The target is a bacterial 8-oxo-dGTP diphosphatase: MPESIKPHYYVAAGVITRPKKGGGCELFCARRPDKGETAKKWEFPGGKIEAGETPKQALEREIREELDTQVSVDDFIMTVEYAYRTFDLTMHVYFCTVQSGNLVLKEHSEAVWLPPERLSELDWAPADEELIRRLRATAADTASSVTAFG

The starting design is a 94-residue minibinder: SEAERLADRVIELVFERGLSPEKLRAVLAVFRRFLPAVGLSSRFHIFQFRFSFNIAKREPEGRESFREKLARLYARHPEATREALLSVIALAEQ

The predicted pose of the binder on its target:
Amino acid sequence: MPESIKPHYYVAAGVITRPKKGGGCELFCARRPDKGETAKKWEFPGGKIEAGETPKQALEREIREELDTQVSVDDFIMTVEYAYRTFDLTMHVYFCTVQSGNLVLKEHSEAVWLPPERLSELDWAPADEELIRRLRATAADTASSVTAFG
Amino acid sequence: SEAERLADRVIELVFERGLSPEKLRAVLAVFRRFLPAVGLSSRFHIFQFRFSFNIAKREPEGRESFREKLARLYARHPEATREALLSVIALAEQ
């Protein structure tokens, strides 16, 4: 039997950062609502890129809509390609910092600020797992000696 | 421009061609000294810079983003950035 054609979604996601007391940073982690294939999984906030938008523009709009917050979109992190059972995903990920607003949860069920070394405590959506590994690895690299950074 | 030329050369030598582990460590040490000189000395800034560097090693889109970061740093801190980029190039070409 030929497989049905899955939809392909193009999304932007933001790793919102803040300085941590004592050095380093914390990342804003949000939990998806109880709906769909990735229900209740943790993710970095974002959403679908609309026609005519750049990924950065989409990310700014989605964060405003979902969290009532204005962010500046900073450095590119990575592009994720992932095949879920019901859809395929291309996700462009950036670091972000809050310009204004209070990260009010309008769509997500909960949120937590975690330093990168604690990200494995959460049950992440499969598409985010490689990103989590890379963030944790860089945290380990930068927590060690001068030679570990370079 | 000089900024674009130097950034392009760094991208080519460090990320496209790649470096031995010894040369990579030396290049990272140059960047470690460079970050305080341009006001990016907090562990927050070091983490973000290293992450961007690591992504550039893995993906072409990350290389373009890192090139743009170097060019912006050159524009804001031309003397320190020029010195760092030339040092990286010299190490990579040894």

The site spans target strands carrying Thr17, Cys25, Asp74, Asp75, Ile77 and Phe95, a helix carrying Arg134, Leu135 and Thr138, and the loop residues Phe76 and Phe149. The binder meets it mainly through helix 3, with helices 2 and 4 at the edges.

All structures and outcomes here come from comparing computed models, and none is measured. Each trial makes a mutation in the incumbent, the best binder design so far.

## Trial 1: Ile46Ser

Binder Ile46, in helix 3, rests against target Phe149. Which way does predicted binding move with Ile46Ser?

Result: It stays about flat, and the incumbent remains. Serine only grazes Phe149, and binder Arg50 loses its salt bridge to target Asp141. Binder Phe49 now meets the Phe149 ring, which may compensate.

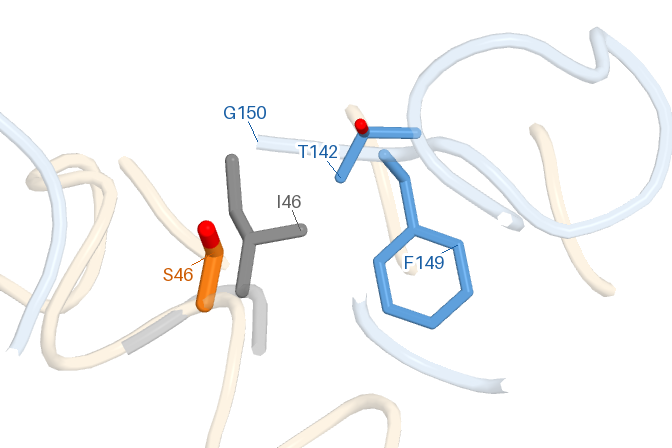
Ile46Ser near target Thr142 and Phe149, with the old side chain gray, the new one orange and target residues blue. Here and below, any dashes link polar atoms that lie close in one sampled model; the text goes by what most predictions agree on, which may be fewer bonds.

## Trial 2: Phe51Ile

Binder Phe51, in helix 3, sits among target Ile77, Phe95, Arg134, Leu135 and Thr138. Does Phe51Ile make the binder less sticky?

Result: Yes, it is predicted to be less sticky, so phenylalanine stays. The variant cannot be placed reliably on the target, leaving no contacts to explain why another hydrophobic side chain does worse.

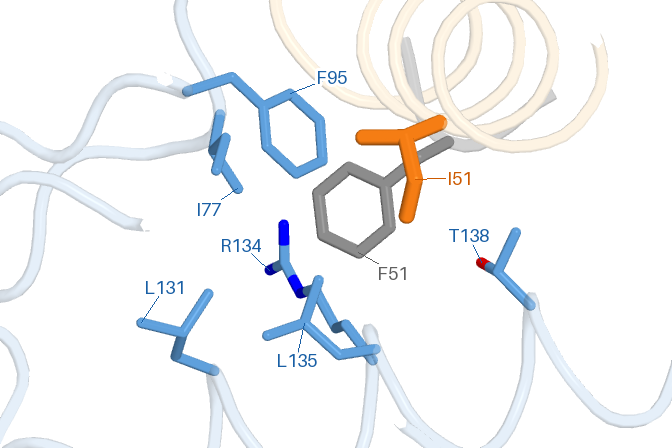
Phe51Ile with target Ile77, Phe95, Arg134, Leu135 and Thr138.

## Trial 3: Phe47Asn

Binder Phe47, in helix 3, fills a pocket of target Cys25, Phe95, Pro116, Leu135, Thr138 and Ala139. With Phe47Asn, does the binder hold on any differently?

Result: Yes, its predicted hold weakens, and the mutation is dropped. No dependable binding arrangement emerges. A small polar amide is probably a poor substitute for a ring in this largely nonpolar pocket.

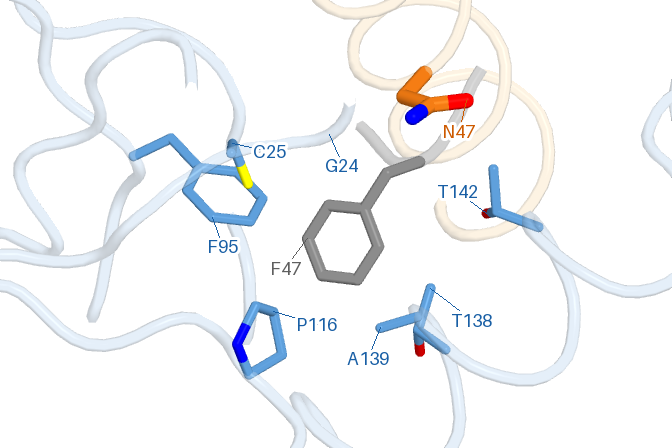
Phe47Asn with target Cys25, Phe95, Pro116 and Ala139.

## Trial 4: Ile55Ala

Binder Ile55, in helix 3, lies against target Phe76 and Ile77. Would you agree or disagree that Ile55Ala makes a better binder than the incumbent?

Result: Agree; it is predicted to bind far better and becomes the incumbent. Alanine only brushes those residues, while binder Glu59 gains contact with target Phe76. The branched isoleucine may have crowded this edge, keeping its neighbours from settling.

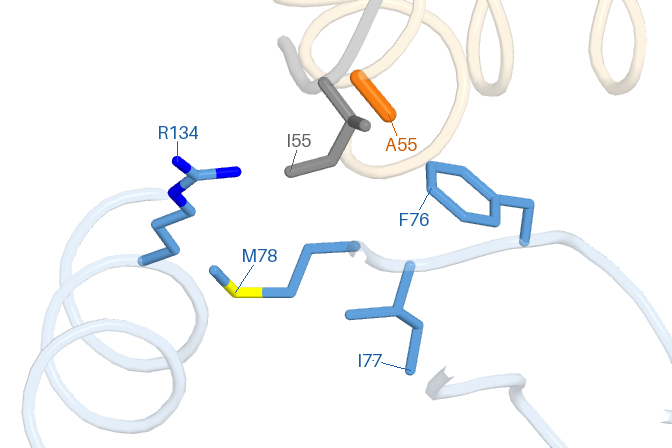
Ile55Ala with target Phe76, Ile77, Met78 and Arg134.

## Trial 5: Phe47Pro

Binder Phe47 still occupies the pocket around target Cys25, Phe95 and Leu135. Does binding rise after Phe47Pro?

Result: No, predicted binding falls sharply, and the incumbent stands. The variant's placement is uncertain. Proline removes the aromatic ring and lacks the backbone NH that a helix uses for hydrogen bonding, so it may both vacate the pocket and distort helix 3.

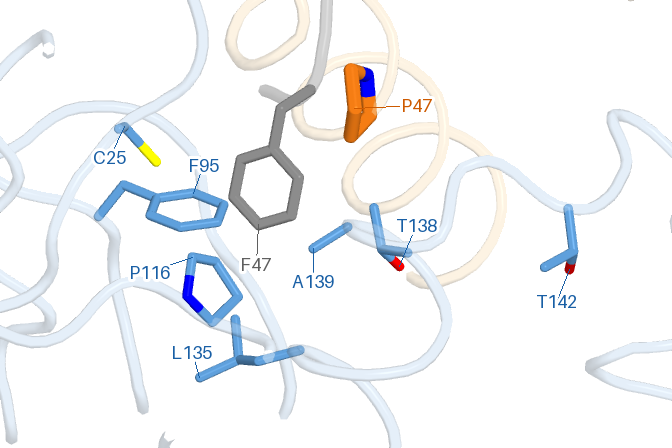
Phe47Pro with target Cys25, Phe95, Pro116 and Leu135.

## Trial 6: Arg50His

Binder Arg50, in helix 3, touches target Thr138, Thr142 and Phe149 and forms a salt bridge with Asp141. Is it true that Arg50His would impair recognition of the target?

Result: Not true; predicted recognition stays about steady, and the incumbent is unchanged. Histidine contacts target Thr138 and Asp141 without the salt bridge, suggesting that this charge pair contributes little.

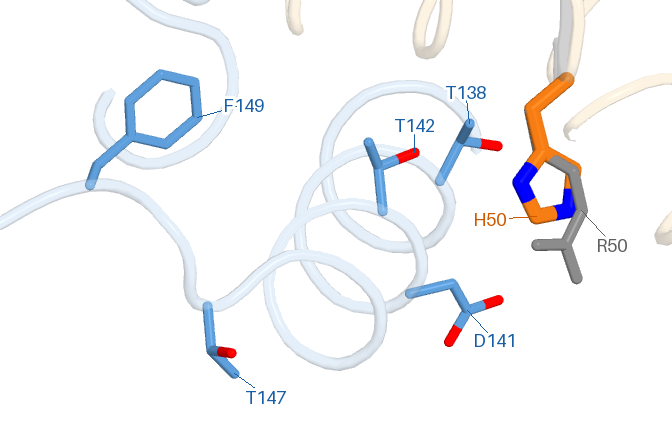
Arg50His with target Thr138, Asp141, Thr142 and Phe149.

## Trial 7: Phe51Trp

Binder Phe51 reaches from target Ile77 and Phe95 across to Arg134, Leu135 and Thr138. In which direction does binding move with Phe51Trp?

Result: Downward in the prediction, so the mutation is not kept. Tryptophan retains those contacts, reaches target Leu131 and hydrogen-bonds to the Ile77 backbone. However, binder Asn54 loses its hydrogen bond to target Thr138, and binder Glu59 its salt bridge to target Arg134. Although other hydrogen bonds appear, the larger ring may strain the surrounding fit.

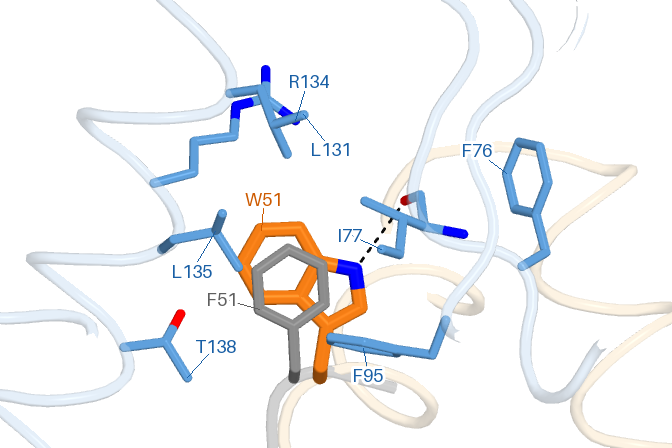
Phe51Trp with target Ile77, Phe95, Leu131, Arg134 and Thr138.

## Trial 8: Gln48Arg

Binder Gln48, in helix 3, makes only glancing contact with target Thr17, Asp75 and Phe95. Does the binder become less sticky with Gln48Arg?

Result: No, it is predicted to be stickier, and this variant becomes the incumbent. Arginine forms salt bridges with target Asp74 and Asp75, hydrogen-bonds to Thr17 and Thr97, and lies along Phe95. Its length and positive charge appear well matched to this acidic, polar patch.

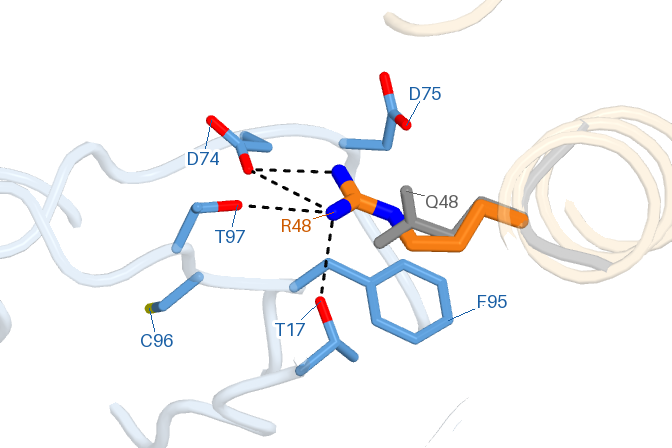
Gln48Arg with target Thr17, Asp74, Asp75, Phe95 and Thr97.

## Trial 9: Arg48Leu

Binder Arg48 now engages target Thr17, Asp74, Asp75, Phe95 and Thr97. If we swap in Arg48Leu, does the binder's grip change?

Result: Yes, it loses much of its predicted grip, so arginine stays. The variant has no trustworthy placement. Leucine's side chain offers neither charge nor hydrogen bonds, which probably leaves the target's aspartates and threonines poorly partnered.

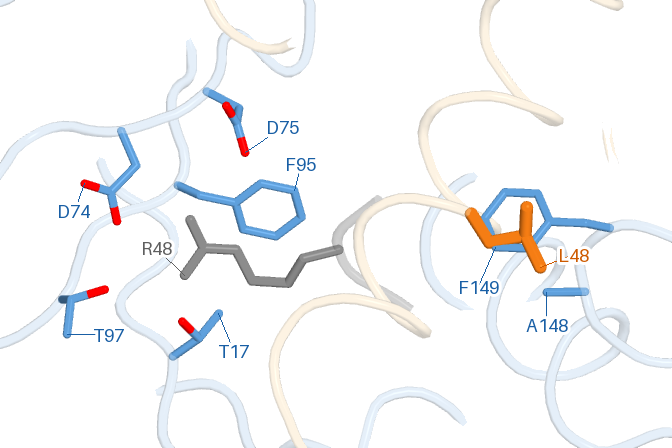
Arg48Leu, laid onto the earlier design's pose, with target Thr17, Asp74, Asp75 and Thr97.

## Trial 10: Ile46Ser

Binder Ile46 still leans on target Phe149, now in a design carrying Ile55Ala/Gln48Arg. Would you agree or disagree that Ile46Ser improves on this incumbent?

Result: Disagree; predicted binding is about equal, and isoleucine is retained. Serine just skims target Thr142. Binder Arg32 loses contact with target Phe149, and binder Arg48 loses its salt bridge to target Asp75. Neither these contacts nor the isoleucine seems essential.

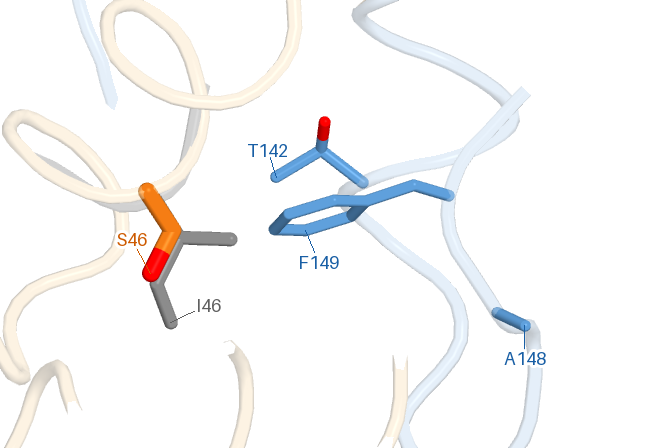
Ile46Ser with target Thr142, Ala148 and Phe149.

## Trial 11: Leu35His

Binder Leu35, in helix 2, sits against target Phe149. Does binding rise after Leu35His?

Result: No, computed binding falls, and leucine stays. Histidine makes no lasting contact with the target, and binder Asn54 loses its hydrogen bond to target Thr138. Nonpolar leucine is likely a better partner for the Phe149 ring than a polar imidazole.

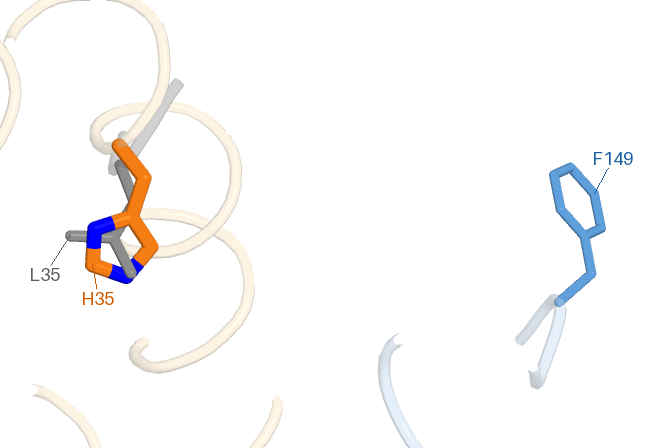
Leu35His beside target Phe149.

## Trial 12: Arg43Val

Binder Arg43, in helix 3, lies over target Gly23. True or false: would Arg43Val impair recognition?

Result: True; modelled recognition is impaired, and the incumbent holds. Valine finds no consistent partner, and the binder sits differently on the target. Glycine leaves the backbone accessible to a long side chain, and valine may be too short to reach it, though the shifted pose makes the cause uncertain.

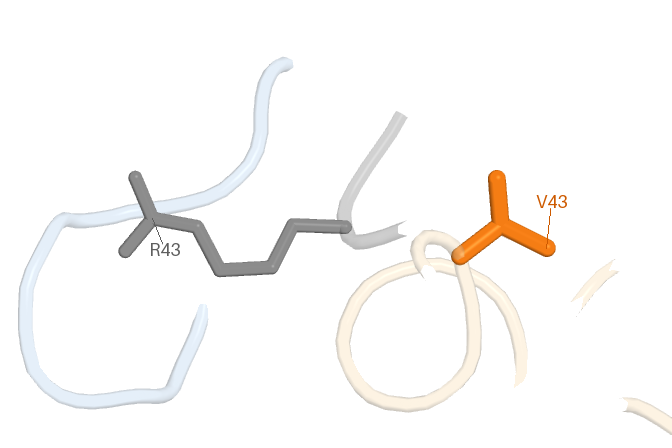
Arg43Val, with the old binder laid onto the new pose and no target residue near enough to draw.

## Trial 13: Arg48Asn

Binder Arg48 pairs with target Asp74 and Asp75, hydrogen-bonds to Thr17 and Thr97, and touches Phe95. Which way does binding move with Arg48Asn?

Result: Steeply downward in the prediction, so arginine remains. Asparagine scarcely reaches target Asp75 and Phe95. Binder Phe44 also parts from target Pro19, and binder Ile46 from target Phe149. Polarity without reach or charge appears insufficient here.

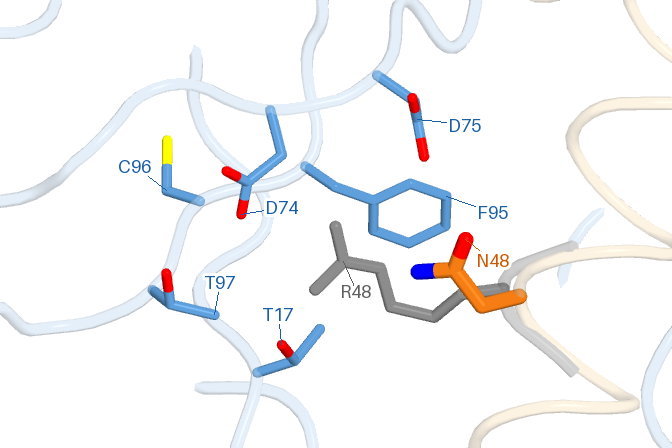
Arg48Asn with target Thr17, Asp74, Asp75, Phe95 and Thr97.

## Trial 14: Arg48Ser

Binder Arg48 has the same network around target Thr17, Asp74, Asp75 and Thr97. Does Arg48Ser leave the binder less sticky?

Result: Yes, it is predicted to be far less sticky and is set aside. Serine makes only faint contact with target Asp75, and binder Phe44 loses target Arg18 and Pro19. The short, neutral side chain probably cannot span the patch as arginine does.

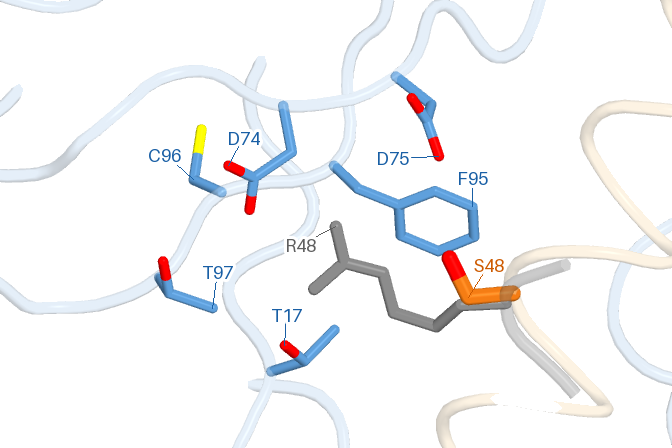
Arg48Ser with target Thr17, Asp74, Asp75 and Thr97.

## Trial 15: Ser65Arg

Binder Ser65, in helix 4, touches target Phe76 and hydrogen-bonds to its backbone. Does the binder hold on any differently with Ser65Arg?

Result: Yes, its predicted hold loosens, so serine is kept. Arginine still touches target Phe76 but bonds to the Ile77 backbone instead. New contacts form at target Asp141, while binder Arg32 and Ile46 lose target Phe149 and binder Glu59 loses target Phe76. The added bulk may shift the binder unfavorably.

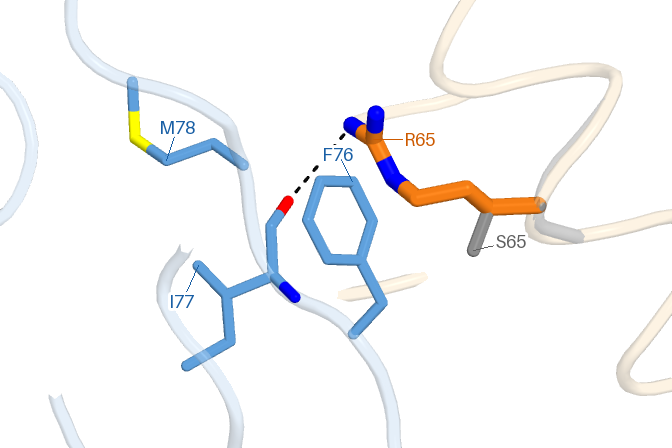
Ser65Arg, with the old binder laid onto the new pose, beside target Phe76, Ile77 and Met78.

## Trial 16: Phe51Val

Binder Phe51 remains surrounded by target Ile77, Phe95, Arg134, Leu135 and Thr138. Does binding rise after Phe51Val?

Result: Yes, predicted binding rises greatly, and the variant becomes the incumbent. Valine keeps all those contacts except Arg134. Binder Ala55 settles against target Phe76 and Ile77, and binder Glu59 hydrogen-bonds to the target Thr79 backbone, although binder Arg48 loses its salt bridge to target Asp75.

A compact side chain may let helix 3 sit closer. Size alone cannot explain why the similar isoleucine does worse than phenylalanine in trial 2. That design lacks Ile55Ala/Gln48Arg, so either exact shape or the surrounding residues may matter.

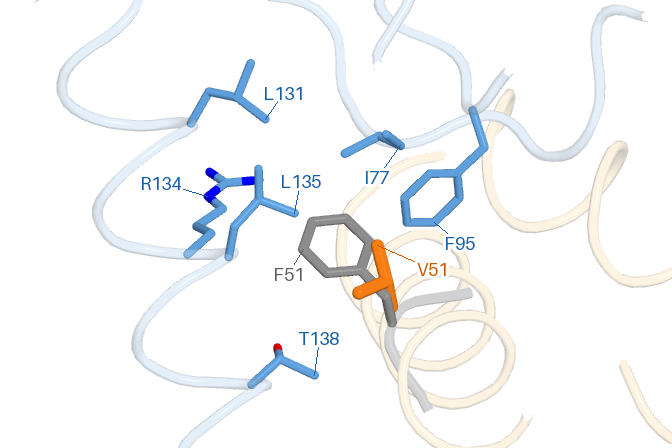
Phe51Val with target Ile77, Phe95, Arg134, Leu135 and Thr138.

## What does this target want from a binder?

The best design carries Gln48Arg/Phe51Val/Ile55Ala, has a confidently modelled interface, and is predicted to bind far better than the start: SEAERLADRVIELVFERGLSPEKLRAVLAVFRRFLPAVGLSSRFHIFRFRVSFNAAKREPEGRESFREKLARLYARHPEATREALLSVIALAEQ

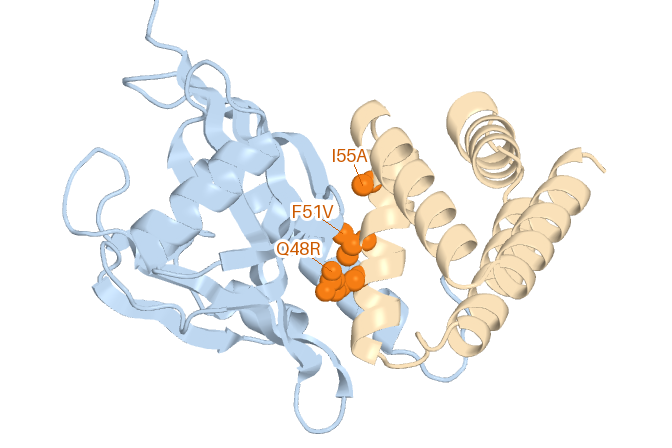
The whole final complex, with the target pale blue, the binder pale orange and the Gln48Arg/Phe51Val/Ile55Ala side chains as orange spheres.

The predictions favor an interface carried by binder helix 3. Position 47 does best with phenylalanine in the nonpolar pocket around target Cys25, Phe95 and Leu135, where asparagine and proline should be avoided. Position 48 favors long, positively charged arginine, which reaches target Asp74, Thr17 and Thr97. Glutamine does worse there, and leucine, asparagine and serine far worse.

Further along the helix, the predictions favor compact nonpolar side chains: alanine at 55 and, alongside Ala55 and Arg48, valine at 51. Neither tryptophan nor isoleucine helps at 51 in the design where it is tried.

At the binder's edges, they favor keeping Leu35 against target Phe149, Arg43 by target Gly23 and small Ser65 at the target Phe76 backbone, over histidine, valine and arginine respectively. Binder position 46 tolerates serine, and position 50 tolerates histidine. Adding bulk at 51 or 65 creates new contacts yet lowers predicted binding, so a side chain is best judged by how the whole interface fits around it.